The target was a peroxidase from Bacillus, possibly a single domain of it.

Target sequence: MQAANLQYVSAEPSGNIIANRNAVNEWEKFELIPTGELYTYALKTKSNGKYVLFEPNGRVVADRTSIGAWEKFILYNGGDNRIYVLQALSNGRYISANGDRELTATSYVAGSWERFVIVYF

Starting minibinder sequence: DFPGKLLEAKNKKELKKVIESDEAKKVFGKENKQVLKALDKINEDSVKYFGRTVYDDAEKKLQ

Here is the predicted structure of the unmutated complex.
């Protein structure tokens, strides 16, 4: 998953999720897990095997062992091939890599910082 | 025509009407209610992205 800054999104072993890598290794690999709800997924990290949590306050961290309501997001086609927009179900915000390159669920708009390129391996 | 109407909807109300159409029911079948359920979860500013997502899904089913 690559952010608008052209860096790959990395899940550090701590659970922090930051768009700061120029290549894909294990920390940059995520699994899209279908939830059984249409267009709705969870993310599982390869680095620590945890599900990504989207807190209603906008914090995004990979620390969950199961998929609850706060681990779910809607995956939208972003208009171009392999470009996607993610919207957290917990607070209805878009996932953004704006600011310090940390992923947050804080955006009210799907702008450039909310568009991610998903590369499949 | 039907898949194209998904891209033309300007708000959730218009998009809901397209998804509730007989054409959409034929394409999605049992999943049609699930598409409507997903629509209820989105914000109005996501209508264009949702419409495109459903359009791509419909195109795949017609292939």
């Amino acid at each position: 998953m690559q952010a608008a800054n052209l860096q790959y999104v990395s899940a550090e072993p701590s659970g922090n999720i930051i768009a700061n890598r120029n290549a894909v290794n294990e920390w940059e690999k995520f699994e899209l897990i279908p939830t059984g709800e249409l267009y709705t997924y969870a993310l599982k990290t390869k680095s620590n095997g945890k599900y990504v949590l989207f807190e209603p306050n906008g914090r995004v961290v990979a620390d969950r062992t199961s998929i609850g309501a706060w681990e779910k997001f809607i995956l939208y086609n972003g208009g171009d091939n392999r470009i996607y927009v993610l919207q957290a179900l917990s607070n209805g915000r878009y996932i953004s890599a704006n600011g310090d390159r940390e992923l947050t669920a804080t955006s009210y708009v799907a702008g450039s910082w909310e568009r991610f390129v998903i590369v499949y391996f | 025509d039907f898949p194209g109407k998904l891209l033309e909807a300007k708000n959730k109300k218009e998009l809901k009407k397209v998804i509730e159409s007989d054409e959409a029911k034929k394409v999605f079948g049992k999943e049609n209610k699930q598409v409507l359920k997903a629509l209820d979860k989105i914000n109005e500013d996501s209508v264009k992205y949702f419409g495109r997502t459903v359009y791509d899904d419909a195109e795949k089913k017609l292939q």

All structures and binding effects described here were predicted by a model, and none is an experimental finding.

## Mutant 1: positions 35, 41 and 52

The starting design, serving as the current lead, received three mutations: V to E at position 35, K to Q at 41 and R to K at 52. In binder helix 4, V35 had rested against target L38, and K41 had formed a salt bridge with target E37. R52, in helix 5, had lain against target N77 and G79.

Predicted binding was reduced, and the mutant could not be placed reliably on the target. Putting a charge beside a leucine and removing a salt bridge were both plausible costs, though neither was tested alone.

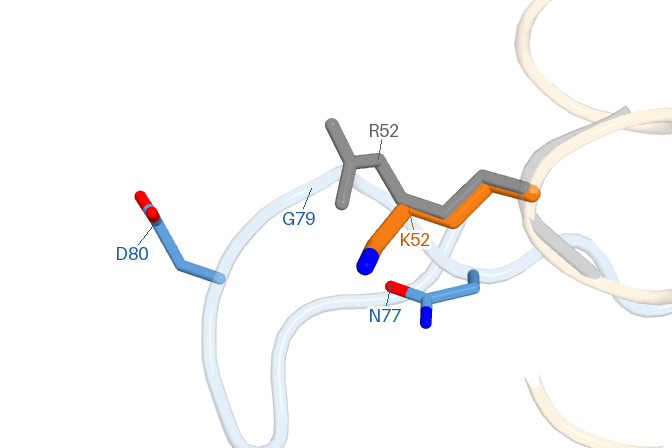
R to K at position 52, overlaid on the earlier design's pose near target N77, G79 and D80, with the old side chain gray, the new one orange and target residues blue. Only one of the repeated predictions is pictured each time, with dashes for its possible hydrogen bonds; the text counts only contacts that most of the models share.

## Mutant 2: position 52

R to K at position 52 was made by itself, replacing the arginine that lay along target N77 and G79.

Predicted binding was essentially unchanged, and the lead stayed. Lysine touched the same residues, probably because it is also long, flexible and positive. This pointed to the helix 4 mutations as the likelier problem in mutant 1.

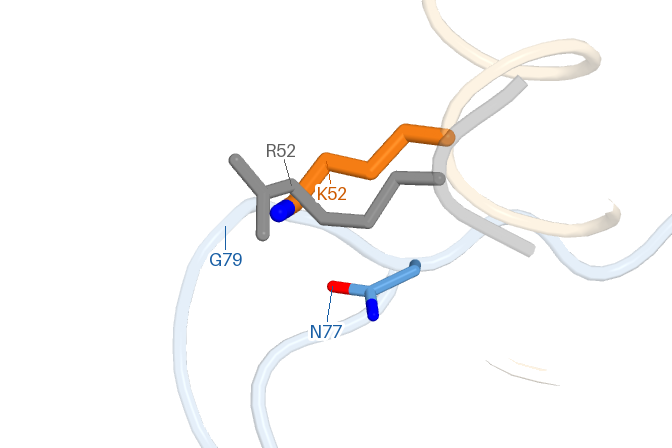
R to K at position 52, with target N77 and G79.

## Mutant 3: positions 31 and 56

This mutant paired E to Q at position 31 with D to L at 56. E31, in helix 4, had only grazed target L38, while D56, in helix 5, had hydrogen-bonded to target N77.

Predicted affinity stayed about level, so neither mutation was kept. Q31 still brushed L38, L56 leaned on N77, and binder R52 picked up a hydrogen bond to N77. The new bond may have made up for the lost one.

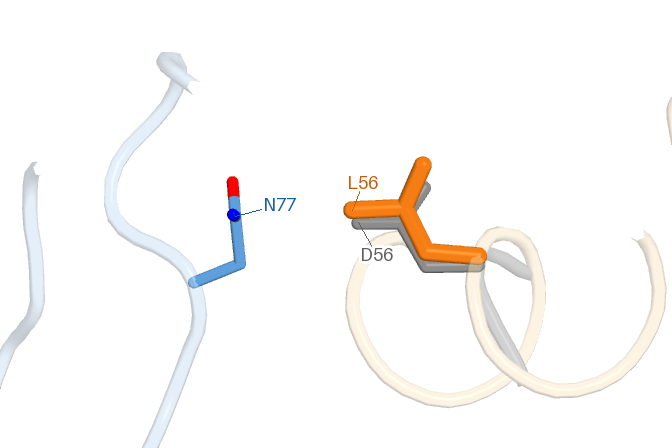
D to L at position 56, with target N77.

## Mutant 4: positions 31, 43 and 45

The mutations were E to N at position 31, N to Q at 43 and D to H at 45. Binder E31 had skimmed target L38, and D45, in helix 5, had skimmed target Y94 and Y108. N43, in the loop between the helices, had hydrogen-bonded to the backbone of target G92.

Predicted affinity fell, and no dependable binding pose emerged. A longer amide at 43 might have missed the backbone bond, but the three effects could not be separated.

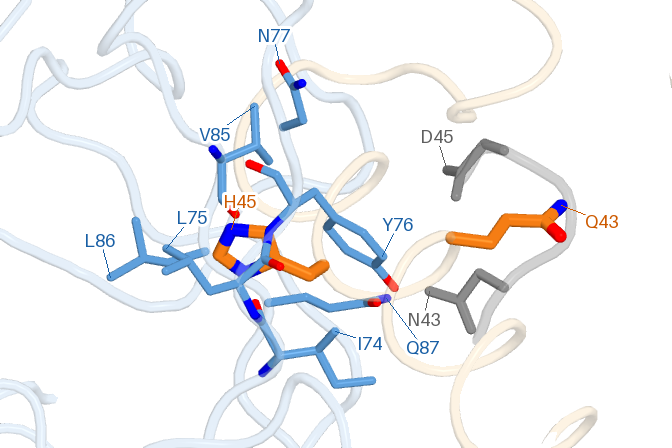
D to H at position 45 and N to Q at 43, overlaid on the earlier pose near target I74 to N77 and V85 to Q87.

## Mutant 5: positions 45 and 56

D to F at position 45 was combined with D to N at 56. The first aspartate had sat at the fringe of target Y94 and Y108, and the second had bonded to target N77.

The pair was expected to hurt binding, and the model settled on no clear arrangement. Since asparagine can still form hydrogen bonds and position 56 had accepted leucine in mutant 3, the bulky ring at 45 was the more likely cause, though this was unproven.

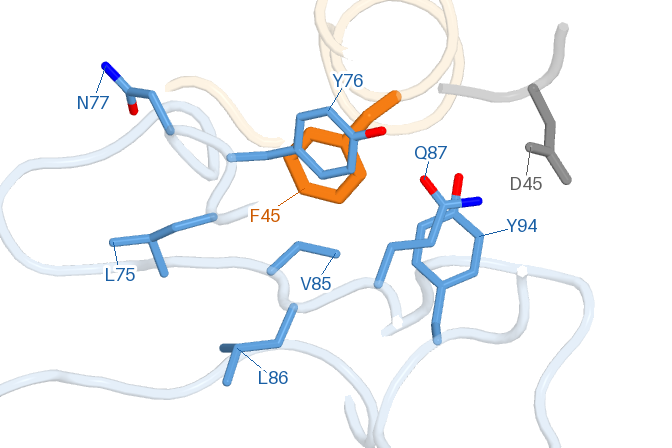
D to F at position 45, overlaid on the earlier pose near target L75 to N77, V85 to Q87 and Y94.

## Mutant 6: positions 45, 49 and 54

Helix 5 took D to L at position 45, Y to F at 49 and V to W at 54. D45 had made slight contact with target Y94 and Y108, and V54 had rested on target Y39. Y49 had covered target Y76, G78, V85 and A110 and hydrogen-bonded to the A110 backbone.

Predicted affinity was lower, with the mutant's position on the target uncertain. Tryptophan may have crowded Y39, but the lost charge at 45 or the lost hydroxyl at 49 could also have contributed.

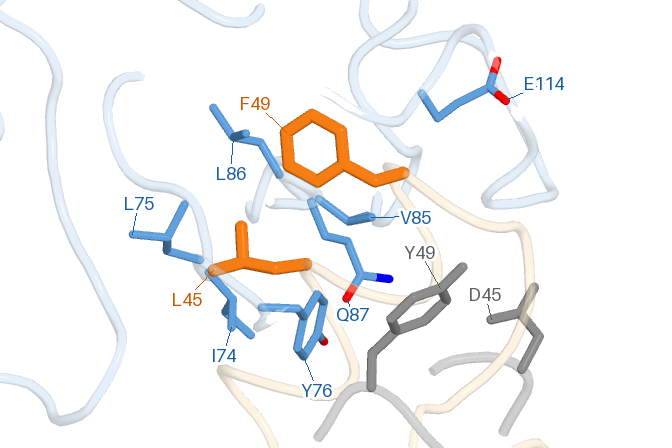
Y to F at position 49 and D to L at 45, overlaid on the earlier pose near target I74 to Y76, V85 to Q87 and E114.

## Mutant 7: position 53

The only mutation was T to W at position 53. This helix 5 threonine had nestled against target Y39 and hydrogen-bonded to the backbone of target N77.

The predicted effect was negative, and no convincing complex was found. A small hydroxyl side chain can reach the backbone of a strand at close range, whereas tryptophan probably lacked room and could not reproduce that bond.

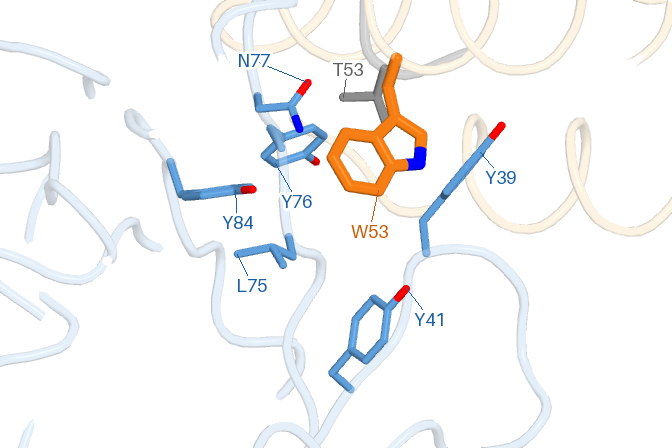
T to W at position 53, with target Y39, Y41, L75 to N77 and Y84.

## Mutant 8: position 45

D to E at position 45 lengthened the acid that had lightly touched target Y94 and Y108.

There was no appreciable change in predicted binding, and the mutation was dropped. E45 grazed only Y94. Keeping the charge at this peripheral site seemed harmless, while the H, F and L versions had appeared only alongside other mutations.

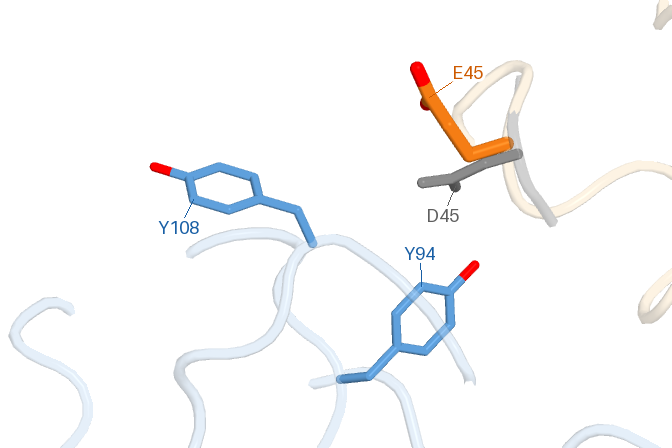
D to E at position 45, with target Y94 and Y108.

## Mutant 9: position 57

This mutant carried D to W at position 57, in helix 5. The aspartate had both pressed against target Y39 and hydrogen-bonded to it.

Predicted affinity fell, and the model gave no trustworthy pose. A carboxylate is a good acceptor for a tyrosine hydroxyl, so tryptophan likely gave up that pairing while adding awkward bulk.

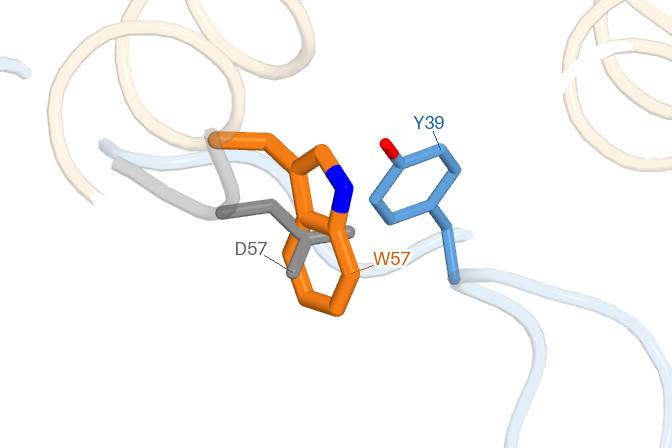
D to W at position 57, with target Y39.

## Mutant 10: positions 46, 49 and 52

S to F at position 46, Y to A at 49 and R to K at 52 were made together in helix 5. S46 had touched target Y76 and hydrogen-bonded to target Y94. Y49 had spanned target Y76, G78, V85 and A110, and R52 had lain on target N77 and G79.

Predicted binding was reduced, with no well-defined placement. K52 had been neutral alone, so the likely causes were crowding at 46, the loss of most of the side chain at 49, or both.

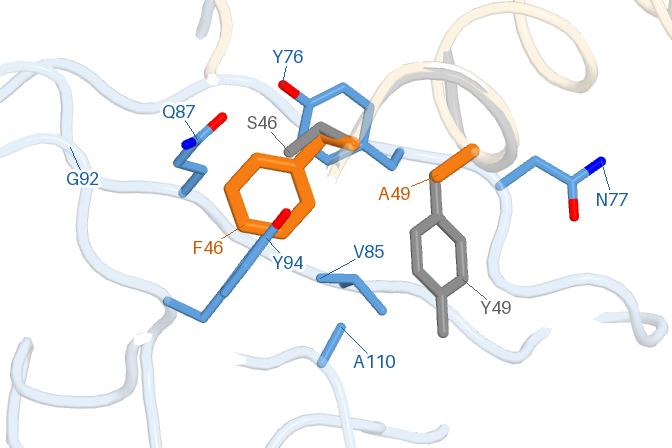
S to F at position 46 and Y to A at 49, overlaid on the earlier pose near target Y76, N77, V85, Q87, G92, Y94 and A110.

## Mutant 11: positions 46 and 56

The mutations were S to L at position 46 and D to S at 56. S46 had contacted target Y76 and bonded to target Y94, and D56 had bonded to target N77.

Predicted affinity was lower, and the binding mode was unresolved. As in mutant 10, a larger nonpolar residue had replaced S46. That suggested a need for something small and polar there, although neither mutant isolated the position.

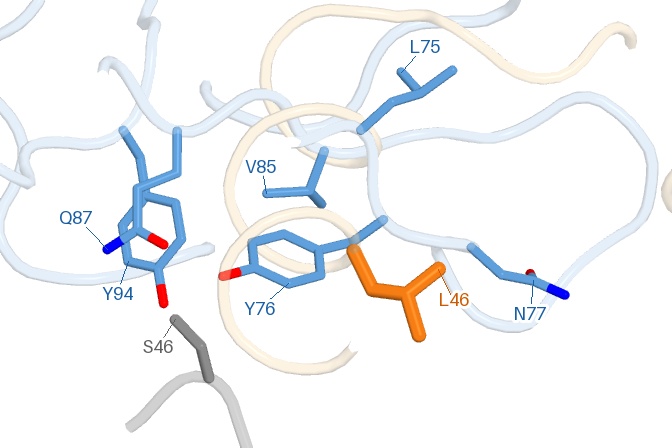
S to L at position 46, overlaid on the earlier pose near target L75 to N77, V85, Q87 and Y94.

## Mutant 12: positions 50, 52 and 56

Helix 5 received F to I at position 50, R to M at 52 and D to P at 56. F50 had packed against target Y39 and Y76, R52 against target N77 and G79, and D56 had hydrogen-bonded to N77.

The combination was expected to hurt binding and yielded no reliable complex. Proline inside a helix removes a backbone hydrogen bond and may have distorted the binding face. Branching at 50 and the lost charge at 52 were also possible costs.

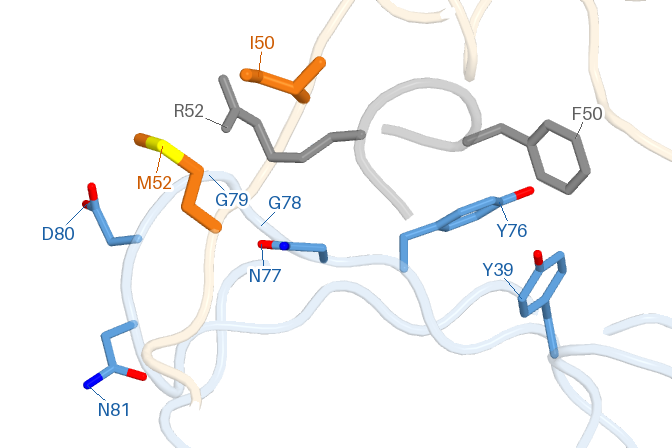
F to I at position 50 and R to M at 52, overlaid on the earlier pose near target Y39 and Y76 to N81.

## Mutant 13: position 31

E to L at position 31 was tested alone. The glutamate had made only glancing contact with target L38.

The predicted effect was negative, and the mutant had no clear pose. So slight a contact did not explain the result. Given that glutamine had been tolerated in mutant 3, the site may have favored a long polar side chain.

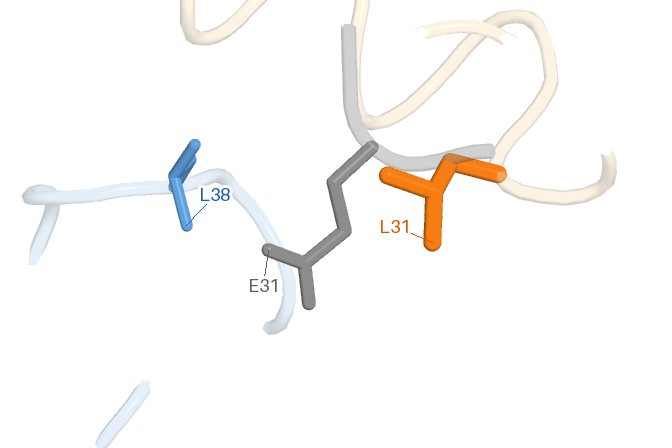
E to L at position 31, overlaid on the earlier pose near target L38.

## Mutant 14: positions 49 and 56

Y to L at position 49 was paired with D to K at 56. Y49 had lain across target Y76, G78, V85 and A110, with a hydrogen bond to the A110 backbone. D56 had bonded to target N77.

Predicted affinity rose sharply, and this mutant became the current lead. L49 sat against target Y76, V85 and Y94, giving up G78 and A110. K56 lay along N77 and formed a salt bridge with target D80. Binder R52 also gained a salt bridge to D80 and a hydrogen bond to N77, while T53 came into contact with Y76.

Leucine may have fitted the nonpolar patch on the target's strands more closely, and swapping an acid for a base plausibly suited D80. Neither mutation was isolated, so the credit belonged to the pair.

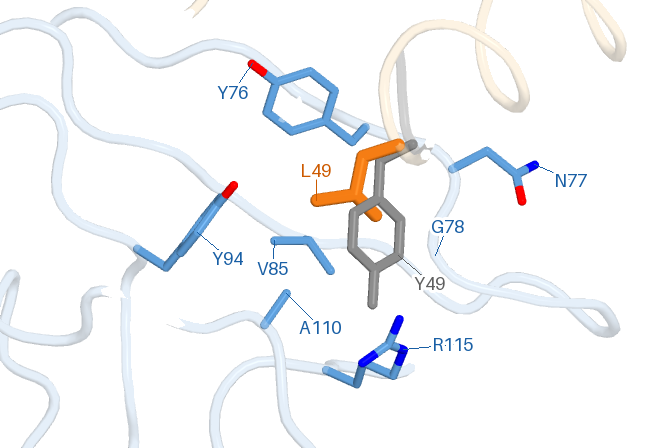
Y to L at position 49, with target Y76 to G78, V85, Y94, A110 and R115.

## Mutant 15: positions 38, 43 and 61

The new lead received A to V at position 38, N to P at 43 and K to R at 61. Binder A38, in helix 4, had just reached target L38 and Y39, and N43, in the loop, had grazed target Q87 and G92. K61, in helix 5, had no consistent target contact.

Predicted binding was improved, and all three mutations were carried forward. V38 packed against target L38, Y39 and I74, P43 rested on Q87, and R61 brushed L38. Binder E31 settled against L38, and V35 and D57 against Y39, while I42 and S46 lost their packing with target Y76. Valine probably filled space that alanine had left open, and proline may have stiffened the loop, but their shares were unknown.

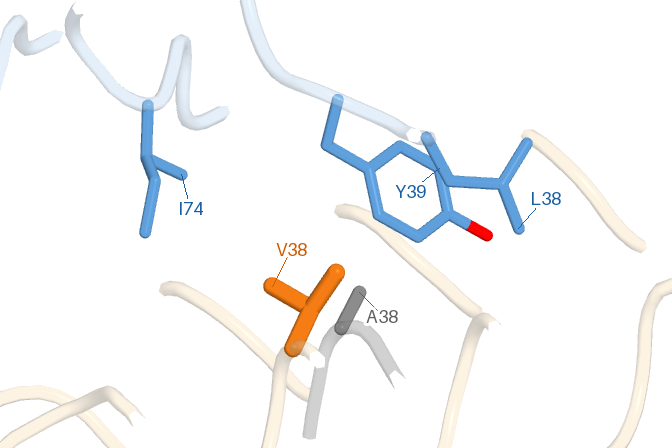
A to V at binder position 38, with target L38, Y39 and I74.

## Mutant 16: positions 35 and 50

This mutant combined V to I at position 35 with F to M at 50. V35 had touched target L38 and Y39, and F50 had touched target Y39 and Y76.

Predicted binding was about the same, so the current lead was retained. Both new residues kept their predecessors' partners. Nonpolar bulk of a suitable shape seemed sufficient here, with no strict need for a ring at 50.

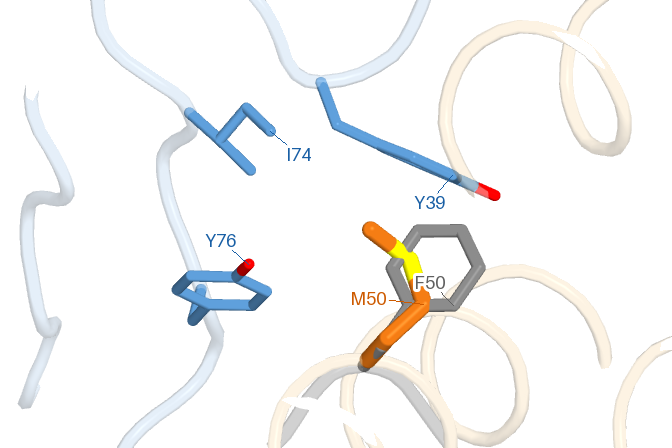
F to M at position 50, with target Y39, I74 and Y76.

## Mutant 17: position 1

D to S at position 1 altered the binder's N-terminal loop, where the aspartate had no lasting contact with the target.

Predicted affinity was higher, and the mutant became the current lead. Serine made no lasting contact either, so the interface offered no explanation.

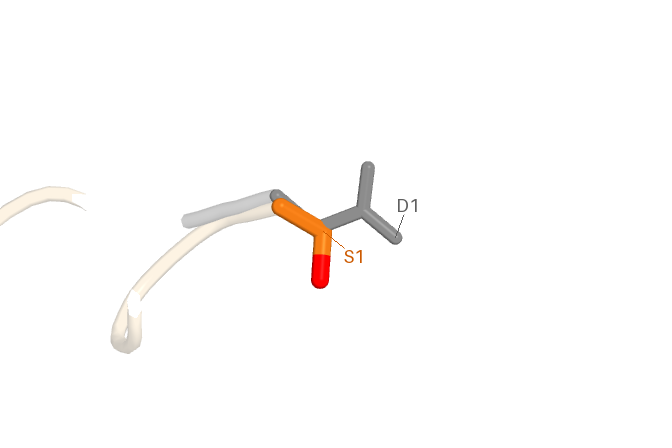
D to S at position 1, with no target residue near enough to be drawn.

## The resulting complex

Mutant 17 was the best design overall, with a confidently modelled interface and far higher predicted affinity than the start. It carried S1, V38, P43, L49, K56 and R61.

Final sequence: SFPGKLLEAKNKKELKKVIESDEAKKVFGKENKQVLKVLDKIPEDSVKLFGRTVYKDAEKRLQ

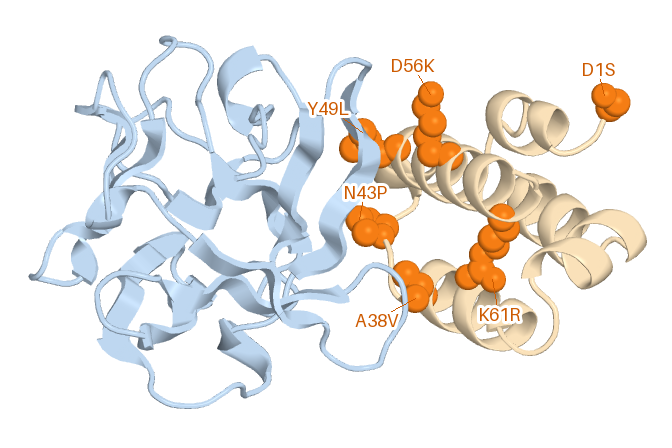
The whole final complex, with the target pale blue, the binder pale orange and the side chains that differ from the start as orange spheres.

## What this target wants

The predictions favored a nonpolar core with polar anchors around it. In helix 5, leucine at 49 covered target Y76, V85 and Y94, while phenylalanine or methionine at 50 met Y39 and Y76, and valine at 54 met Y39. In helix 4, valine or isoleucine at 35 and valine at 38 covered the target loop bearing L38 and Y39, helped by binder E31 and Q34. Proline in the loop at 43 rested on target Q87.

The favored charges were long basic side chains at 52 and 56 facing target D80, and lysine at 41 facing target E37. Short polar residues supplied hydrogen bonds: binder S46 to target Q87 and Y94, T53 to the N77 backbone, and D57 to Y39.

The clearest things to avoid, each predicted to hurt on its own, were tryptophan at 53 or 57 and leucine at 31. Evidence from combined mutations argued more tentatively against large nonpolar residues at 45 or 46, alanine at 49, tryptophan at 54, proline within helix 5, an acid at 35 and loss of the charge at 41.